The target is a response regulator from Spirosoma, and the sequence used here may be just one domain of the protein.

Target sequence: MKVPAGSQTIVYIDSDHDDHFLIGTLFNEIAPERPVRYFSSAEPALAYLRQSEQQPFIILCEVMLRGMSGLELRETIQADEQLVKRCIPFIFMSNPVTQHLIEKAFGLTVQGFFEKSASRQQQKQELELIFKYWQTSYHPNRT

The binder is a nanobody (VHH) of 112 residues, with this starting sequence: EVQLVESGGGLVQAGGSLRLSCVASGITISTHHMAWYRQPPGNERDWVATIGQDEILYADSVKGRFTVSRDNAKNTLYLQMNSLEPEDTATYYCWDEDSLIWGQGTLVTVSS

Modelled complex:
């Protein structure tokens, strides 16, 4: 039996406990086969990325985190040659969304920026779009 | 019913040691990613340490002083805290990443 190595794990970073639970139910509906790593702040996520030999499929990150922000996390990843070479898709999911935040995020070359939807159905549709795109596109972490 | 219950907190002098326990019930944690967080008075909850099947991670502020471990037979997570400093004063929480459950916390006070 061939088991794919790496690129299966979803990394979800958000300081809001209720958002972890809600998003987890959507992950179970959309991609029940993918392991999920939940982080309540950026520091443990960064430690995980630096020490893990496995490469995540995708990083979904809130901009507004307590302590190190999502923008600071992305900036740290870009400054680290070992991490940036891993080419893990990094996507913000945040509320609120402003033009200024979008410009800063894309200045850091993120792979997407989405608003957390008030509607579960709309948020599910957004996640389905994101996962389908990265599942089908050629990129270094695809397996 | 899933519960995580922390214990072992208390008052200790700087330089001292404490061992915290987190007993899990309603789930088996042997393969889970579990973490310790702490919330200093008037501050946000900070990450301390994570343990998984093949993974142990520490925040820089506690490396070399704290050790996270797990006893699968007792379904219990531990945090051994040595060389405690007043800045380690906080309520310490157990977190089970796989079930998304927090414990209620145990208070550690380090006096100078």
């Amino acid at each position: 039996m061939k088991v794919p190595a790496g690129s299966q794990t979803i990394v979800y970073i958000d300081s809001d406990h209720d958002d972890h639970f809600l998003i987890g139910t959507l992950f179970n509906e959309i991609a029940p086969e993918r392991p999920v790593r939940y982080f309540s702040s950026a520091e443990p996520a960064l430690a995980y990325l630096r020490q893990s030999e496995q490469q995540p499929f995708i990083i979904l990150c809130e901009v507004m985190l307590r302590g190190m922000s999502g923008l600071e996390l992305r900036e740290t990843i870009q400054a680290d040659e070992q991490l940036v070479k891993r080419c893990i898709p990094f996507i913000f999911m945040s509320n609120p969304v402003t033009q200024h935040l979008i410009e800063k995020a894309f200045g850091l070359t993120v792979q997407g920026f989405f608003e957390k939807s008030a509607s579960r159905q709309q948020q599910k549709q957004e996640l389905e779009l994101i996962f389908k795109y990265w599942q089908t596109s050629y990129h270094p972490n695809r397996t | 019913e899933v519960q995580l219950v922390e214990s072992g907190g208390g008052l200790v002098q700087a330089g001292g040691s404490l061992r915290l326990s987190c007993v899990a019930s309603g789930i088996t944690i042997s393969t889970h990613h579990m973490a310790w967080y702490r919330q200093p008075p008037g501050n946000e909850r900070d990450w301390v340490a994570t343990i998984g099947q093949d993974e142990i991670l520490y925040a820089d502020s506690v490396k070399g002083r704290f050790t996270v471990s797990r006893d699968n037979a007792k379904n219990t997570l531990y945090l051994q805290m040595n060389s405690l400093e007043p800045e380690d004063t906080a309520t310490y929480y157990c977190w089970d990443e796989d079930s998304l459950i927090w414990g209620q916390g145990t208070l550690v006070t380090v006096s100078s």

Numbering runs sequentially along each chain and follows no antibody scheme. The site on the target combines helix residues (H17, H20, E43, P44, A47, Y48, R50, Q51), strand residues (D14, R37, Y38, F39) and loop residues (S15, D16, S40, S41, R66).

Every structure and binding outcome below comes from computation, not measurement. Each mutant is made from, and compared with, the best design so far, called the template. The first template is the starting nanobody, which has no reliably predicted position on the target.

## Mutant 1: E97→D

With E97→D in the nanobody's CDR3, predicted binding is weaker. Aspartate keeps the negative charge on a chain one carbon shorter. Neither version docks reliably, so contacts cannot explain the difference.

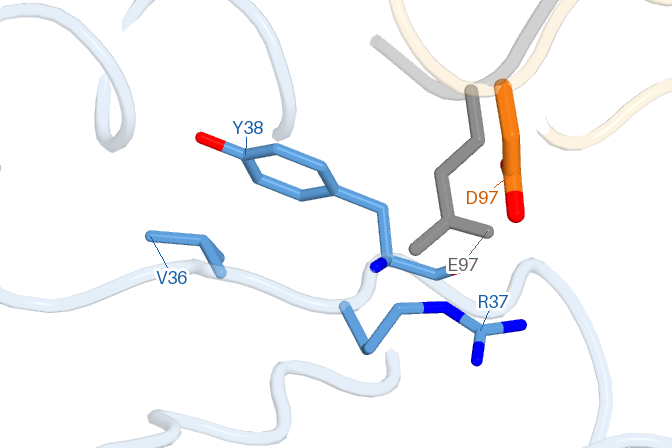
E97→D near target V36, R37 and Y38, with the old side chain gray, the new one orange and target residues blue. Each close-up shows one of several predicted models, with close polar atoms joined by dashes; the text counts only contacts that most of the models share.

## Mutant 2: H33→Y

The CDR1 swap H33→Y reduces predicted binding. A larger phenol ring replaces the imidazole, but the complex is too uncertain to show what either ring touches.

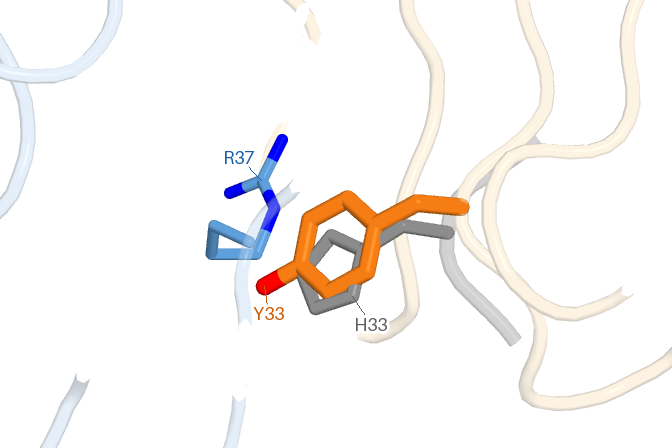
H33→Y, shown with target R37.

## Mutant 3: H33→D

Predicted affinity decreases with H33→D. This time the ring gives way to a small acid, and the nanobody still has no dependable placement to interpret.

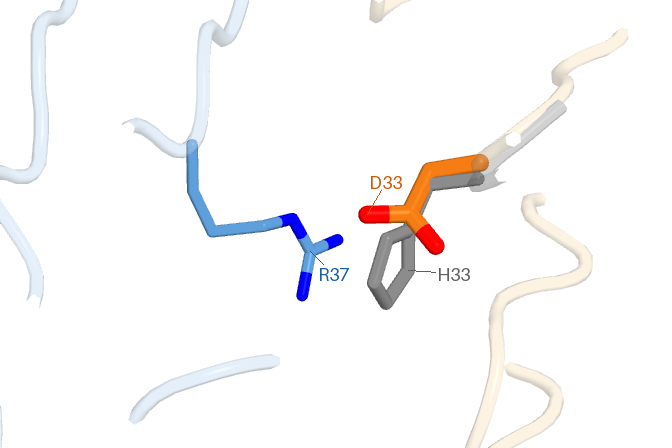
H33→D, shown with target R37.

## Mutant 4: H33→F and L100→E

Combining H33→F with L100→E gives weaker predicted binding. CDR1 loses a polar ring for a nonpolar one, while CDR3 exchanges a hydrophobic side chain for a charge. The docking remains unresolved, and the effects of the swaps cannot be separated.

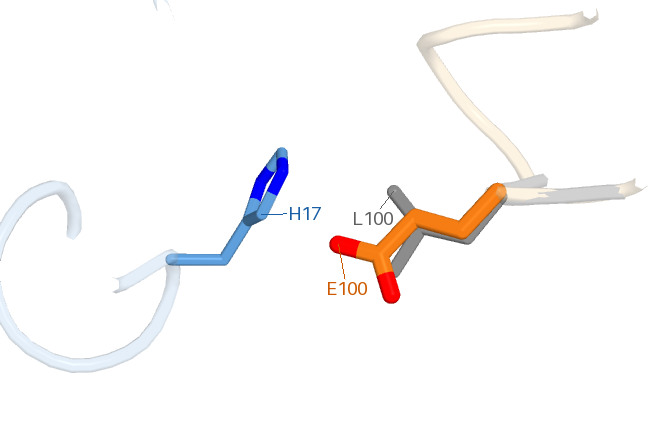
L100→E with target H17, the old binder overlaid on the new pose.

## Mutant 5: L57→T

For L57→T in CDR2, predicted binding is reduced. Threonine offers less hydrophobic surface than leucine, though without a trustworthy complex that is only a possible cause. The starting design remains the template.

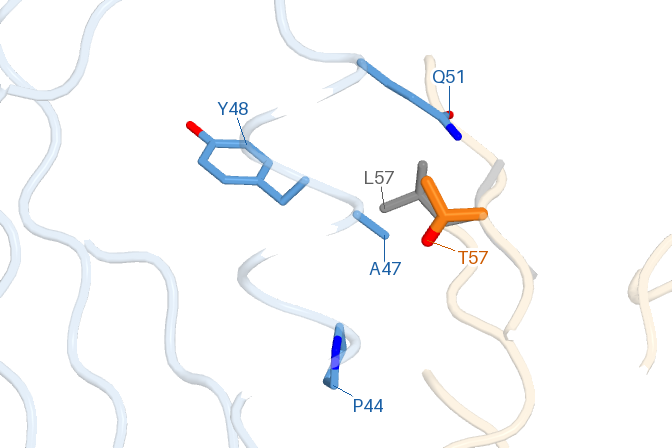
L57→T among target P44, A47, Y48 and Q51.

## Mutant 6: I56→Y

With I56→Y in CDR2, predicted binding is stronger, and the nanobody now takes a defined position. The new tyrosine only grazes target Q51, so its own contacts do not explain the gain. This mutant becomes the template, and its interface gives us a basis for comparison.

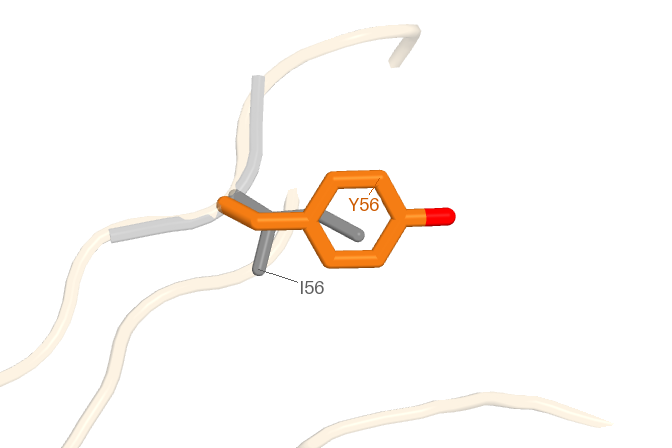
I56→Y, with no target residue near enough to draw.

## Mutant 7: E97→D

On the new template, E97→D makes predicted binding much weaker. Nanobody E97 lies against target R37 and Y38, forming a salt bridge with the arginine and a hydrogen bond to the tyrosine's backbone. The mutant has no reliable placement. A plausible inference is that this particular arrangement depends on the reach of glutamate.

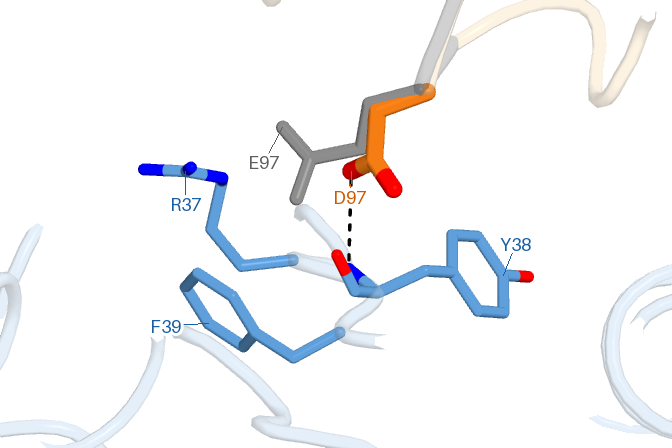
E97→D beside target R37, Y38 and F39.

## Mutant 8: H33→Y and S99→N

Predicted affinity decreases sharply when H33→Y is paired with S99→N. In the template, nanobody H33 rests against target R37 and hydrogen-bonds to it, whereas nanobody S99 has no lasting target contact. The mutant's docking is uncertain. Losing the histidine is the likelier cause, but this pair cannot establish that.

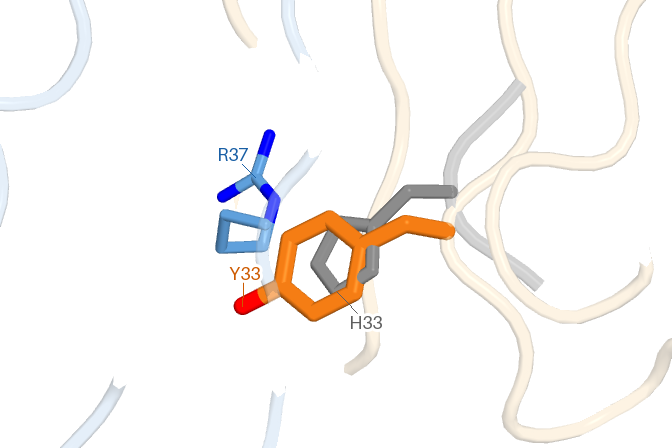
H33→Y, shown with target R37.

## Mutant 9: E55→D

The CDR2 swap E55→D greatly reduces predicted binding. Nanobody E55 also forms a salt bridge with target R37, and with aspartate the complex is no longer well defined. Since the charge is preserved, the loss probably reflects where the carboxylate sits in this template.

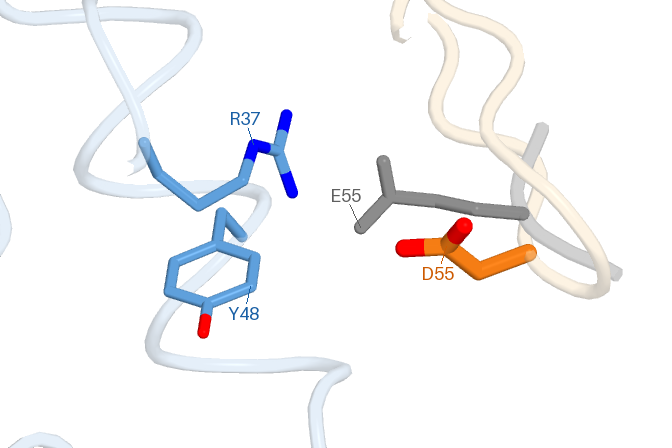
E55→D near target R37 and Y48.

## Mutant 10: T50→I

With T50→I in CDR2, predicted binding is far weaker. Nanobody T50 only brushes target R37 and P44, yet the isoleucine mutant fails to dock reliably. Such light contacts do not account for the size of the drop, though extra bulk or the missing hydroxyl may matter.

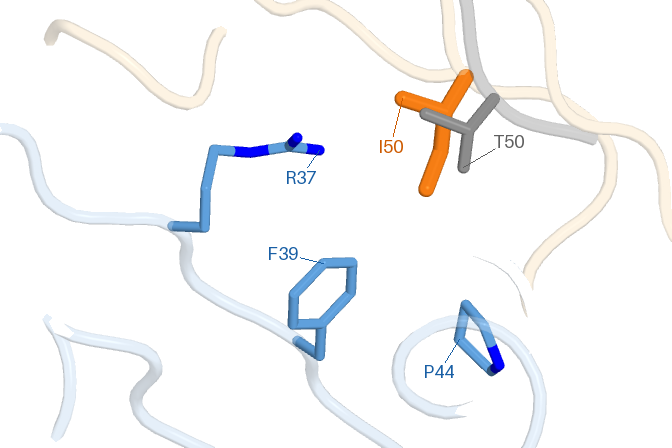
T50→I near target R37, F39 and P44.

## Mutant 11: E55→Q

Predicted affinity decreases with E55→Q. Glutamine has the length of glutamate but no charge, so it cannot keep the salt bridge to target R37. The mutant's placement is uncertain, consistent with a need for an acid here.

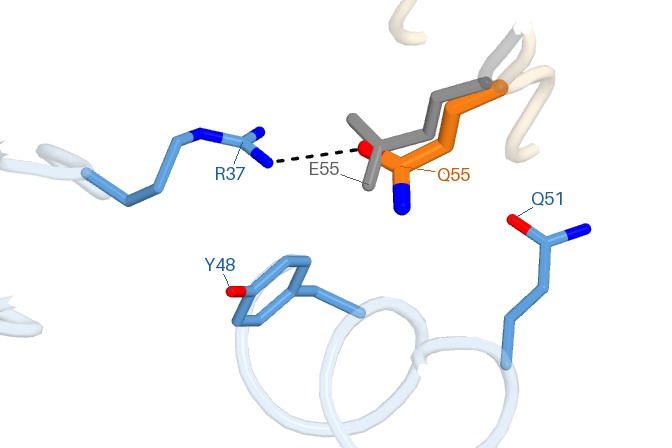
E55→Q near target R37, Y48 and Q51.

## Mutant 12: Y56→D

Y56→D leaves predicted binding reduced. The tyrosine's glancing contact with target Q51 gives way to an unresolved complex. Tyrosine thus fares better than either isoleucine or aspartate, for reasons the contacts leave open.

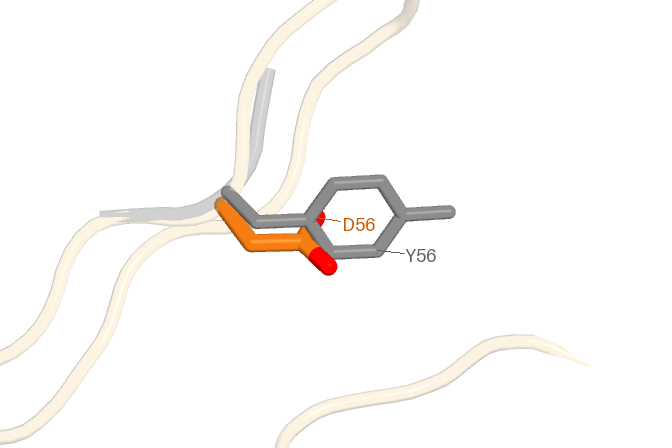
Y56→D, with no target residue near enough to draw.

## Mutant 13: T50→L

With T50→L, predicted binding is weaker, and again the nanobody has no dependable position. Leucine and isoleucine are both larger and less polar than threonine, which suggests that the space beside target R37 and P44 suits a small or polar residue. The I56→Y mutant is still the template.

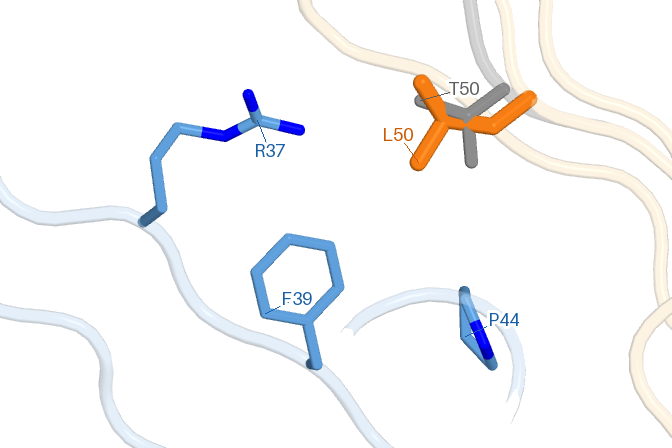
T50→L near target R37, F39 and P44.

## Mutant 14: L100→F

Predicted affinity increases with L100→F in CDR3. The leucine lies against target H20 and Y38. Phenylalanine keeps those contacts, reaches target F21, and hydrogen-bonds through its own backbone to target H17. Nanobody W95 also comes to rest on target S40. A broad, flat ring probably fits this aromatic patch better than a branched chain does. This mutant becomes the template.

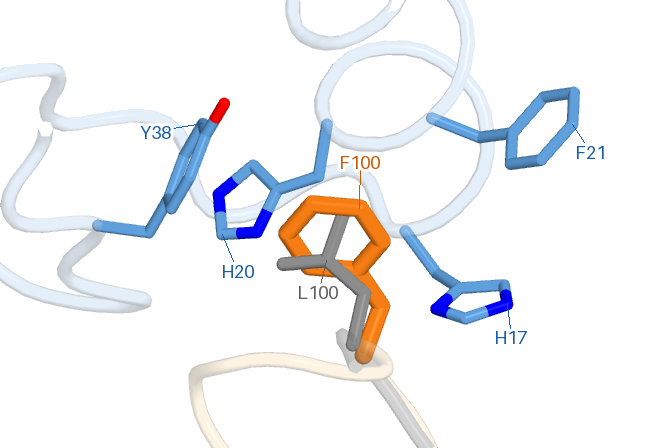
L100→F among target H17, H20, F21 and Y38.

## Mutant 15: S99→N

When S99→N is made alone, predicted binding is essentially unchanged. Neither serine nor asparagine holds a steady contact with the target. Nanobody W95 loses its packing against target H20, F39 and S40 at no evident net cost. The template keeps its serine.

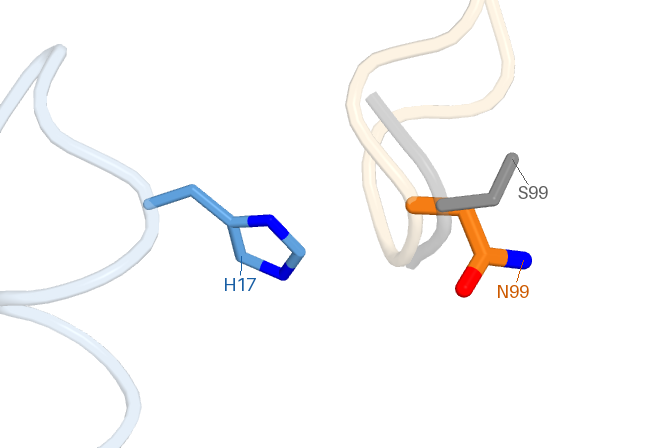
S99→N with target H17, the old binder overlaid on the new pose.

## Mutant 16: E55→D and E97→D

With E55→D and E97→D together, predicted binding is improved. The nanobody shifts on the target, with its D55 retaining the salt bridge to target R37. Nanobody D97 gives up the glutamate's contacts with target R37 and Y38, and instead hydrogen-bonds to target S40, including its backbone.

Nearby, the backbone of nanobody D98 gains a hydrogen bond to target H17, and nanobody F100 gains packing against target S15 and D16. Nanobody W95 loses its packing on target H20, F39 and S40.

Each swap alone was very costly on an earlier template. The shorter acids may suit the shifted arrangement together, but F100 is also new since those mutants, so we cannot tell whether the pairing or the background makes the difference. Both swaps enter the template.

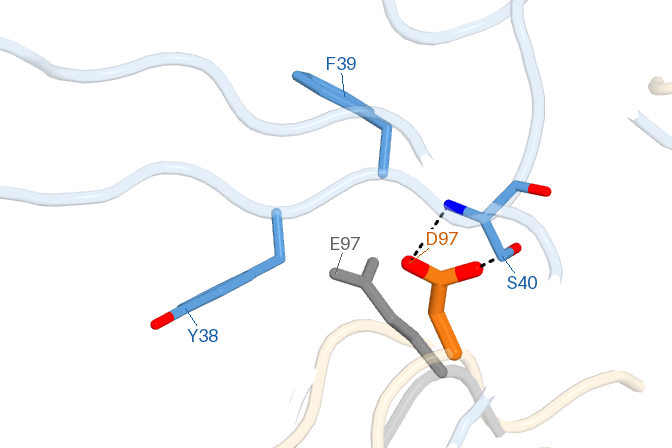
E97→D with target Y38, F39 and S40, the old binder overlaid on the new pose.

## Mutant 17: S99→N

On this template, S99→N gives stronger predicted binding. Serine and asparagine both just skim target H17. The new contact is over in CDR2, where the backbone of nanobody Y56 hydrogen-bonds to target Q51. Since the same swap was neutral before the shift, its benefit appears to be indirect and dependent on context. It is carried forward.

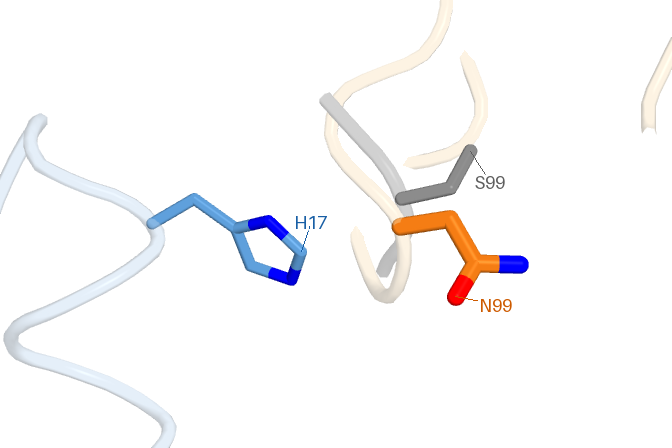
S99→N, shown with target H17.

## What the target asks of a binder

Mutant 17 is the best design overall, carrying E55→D, I56→Y, E97→D, S99→N and L100→F. Its predicted binding is far stronger than that of the starting nanobody, and its interface is modelled with confidence.

Final sequence: EVQLVESGGGLVQAGGSLRLSCVASGITISTHHMAWYRQPPGNERDWVATIGQDDYLYADSVKGRFTVSRDNAKNTLYLQMNSLEPEDTATYYCWDDDNFIWGQGTLVTVSS

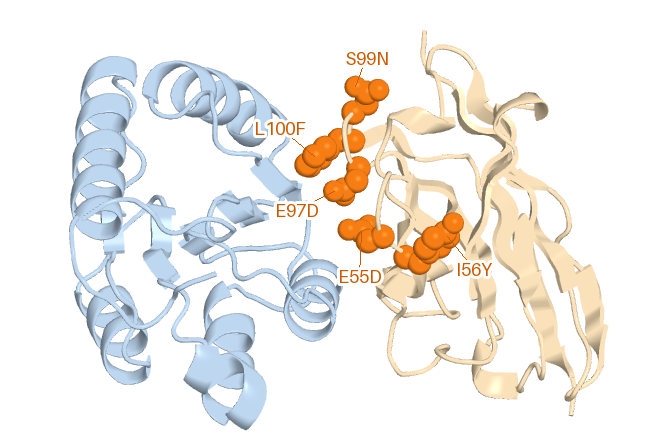
The final complex, with the target pale blue, the binder pale orange and side chains that differ from the start as orange spheres.

Around target R37, the predictions favor an acid at nanobody position 55 to form a salt bridge, with nanobody H33 lying against the arginine. At target S40, they favor hydrogen-bonding partners, supplied by nanobody D97 and W95, while framework Y37 bonds to neighboring target S41.

Hydrophobic side chains provide most of the packing. An aromatic ring is favored at nanobody position 100, where phenylalanine covers target S15, D16, H17, H20 and S40. Nanobody L57 lies on target F39, A47 and Y48, and framework W47, which was never varied, lies on target E43, P44 and A47. The backbones of nanobody Y56 and D98 add hydrogen bonds to target Q51 and H17, respectively. Tyrosine at nanobody position 56 and, in the final arrangement, asparagine at 99 are preferred without a clear explanation from their side-chain contacts.

On the nanobody, the predictions argue against removing the charge at 55, placing a larger hydrophobic residue at 50 or putting aspartate at 56. More tentatively, they disfavor replacing H33 or L57. Shortening only one of the acids at 55 and 97 fares poorly wherever it is tried, so the favored choice is both aspartates together, alongside F100.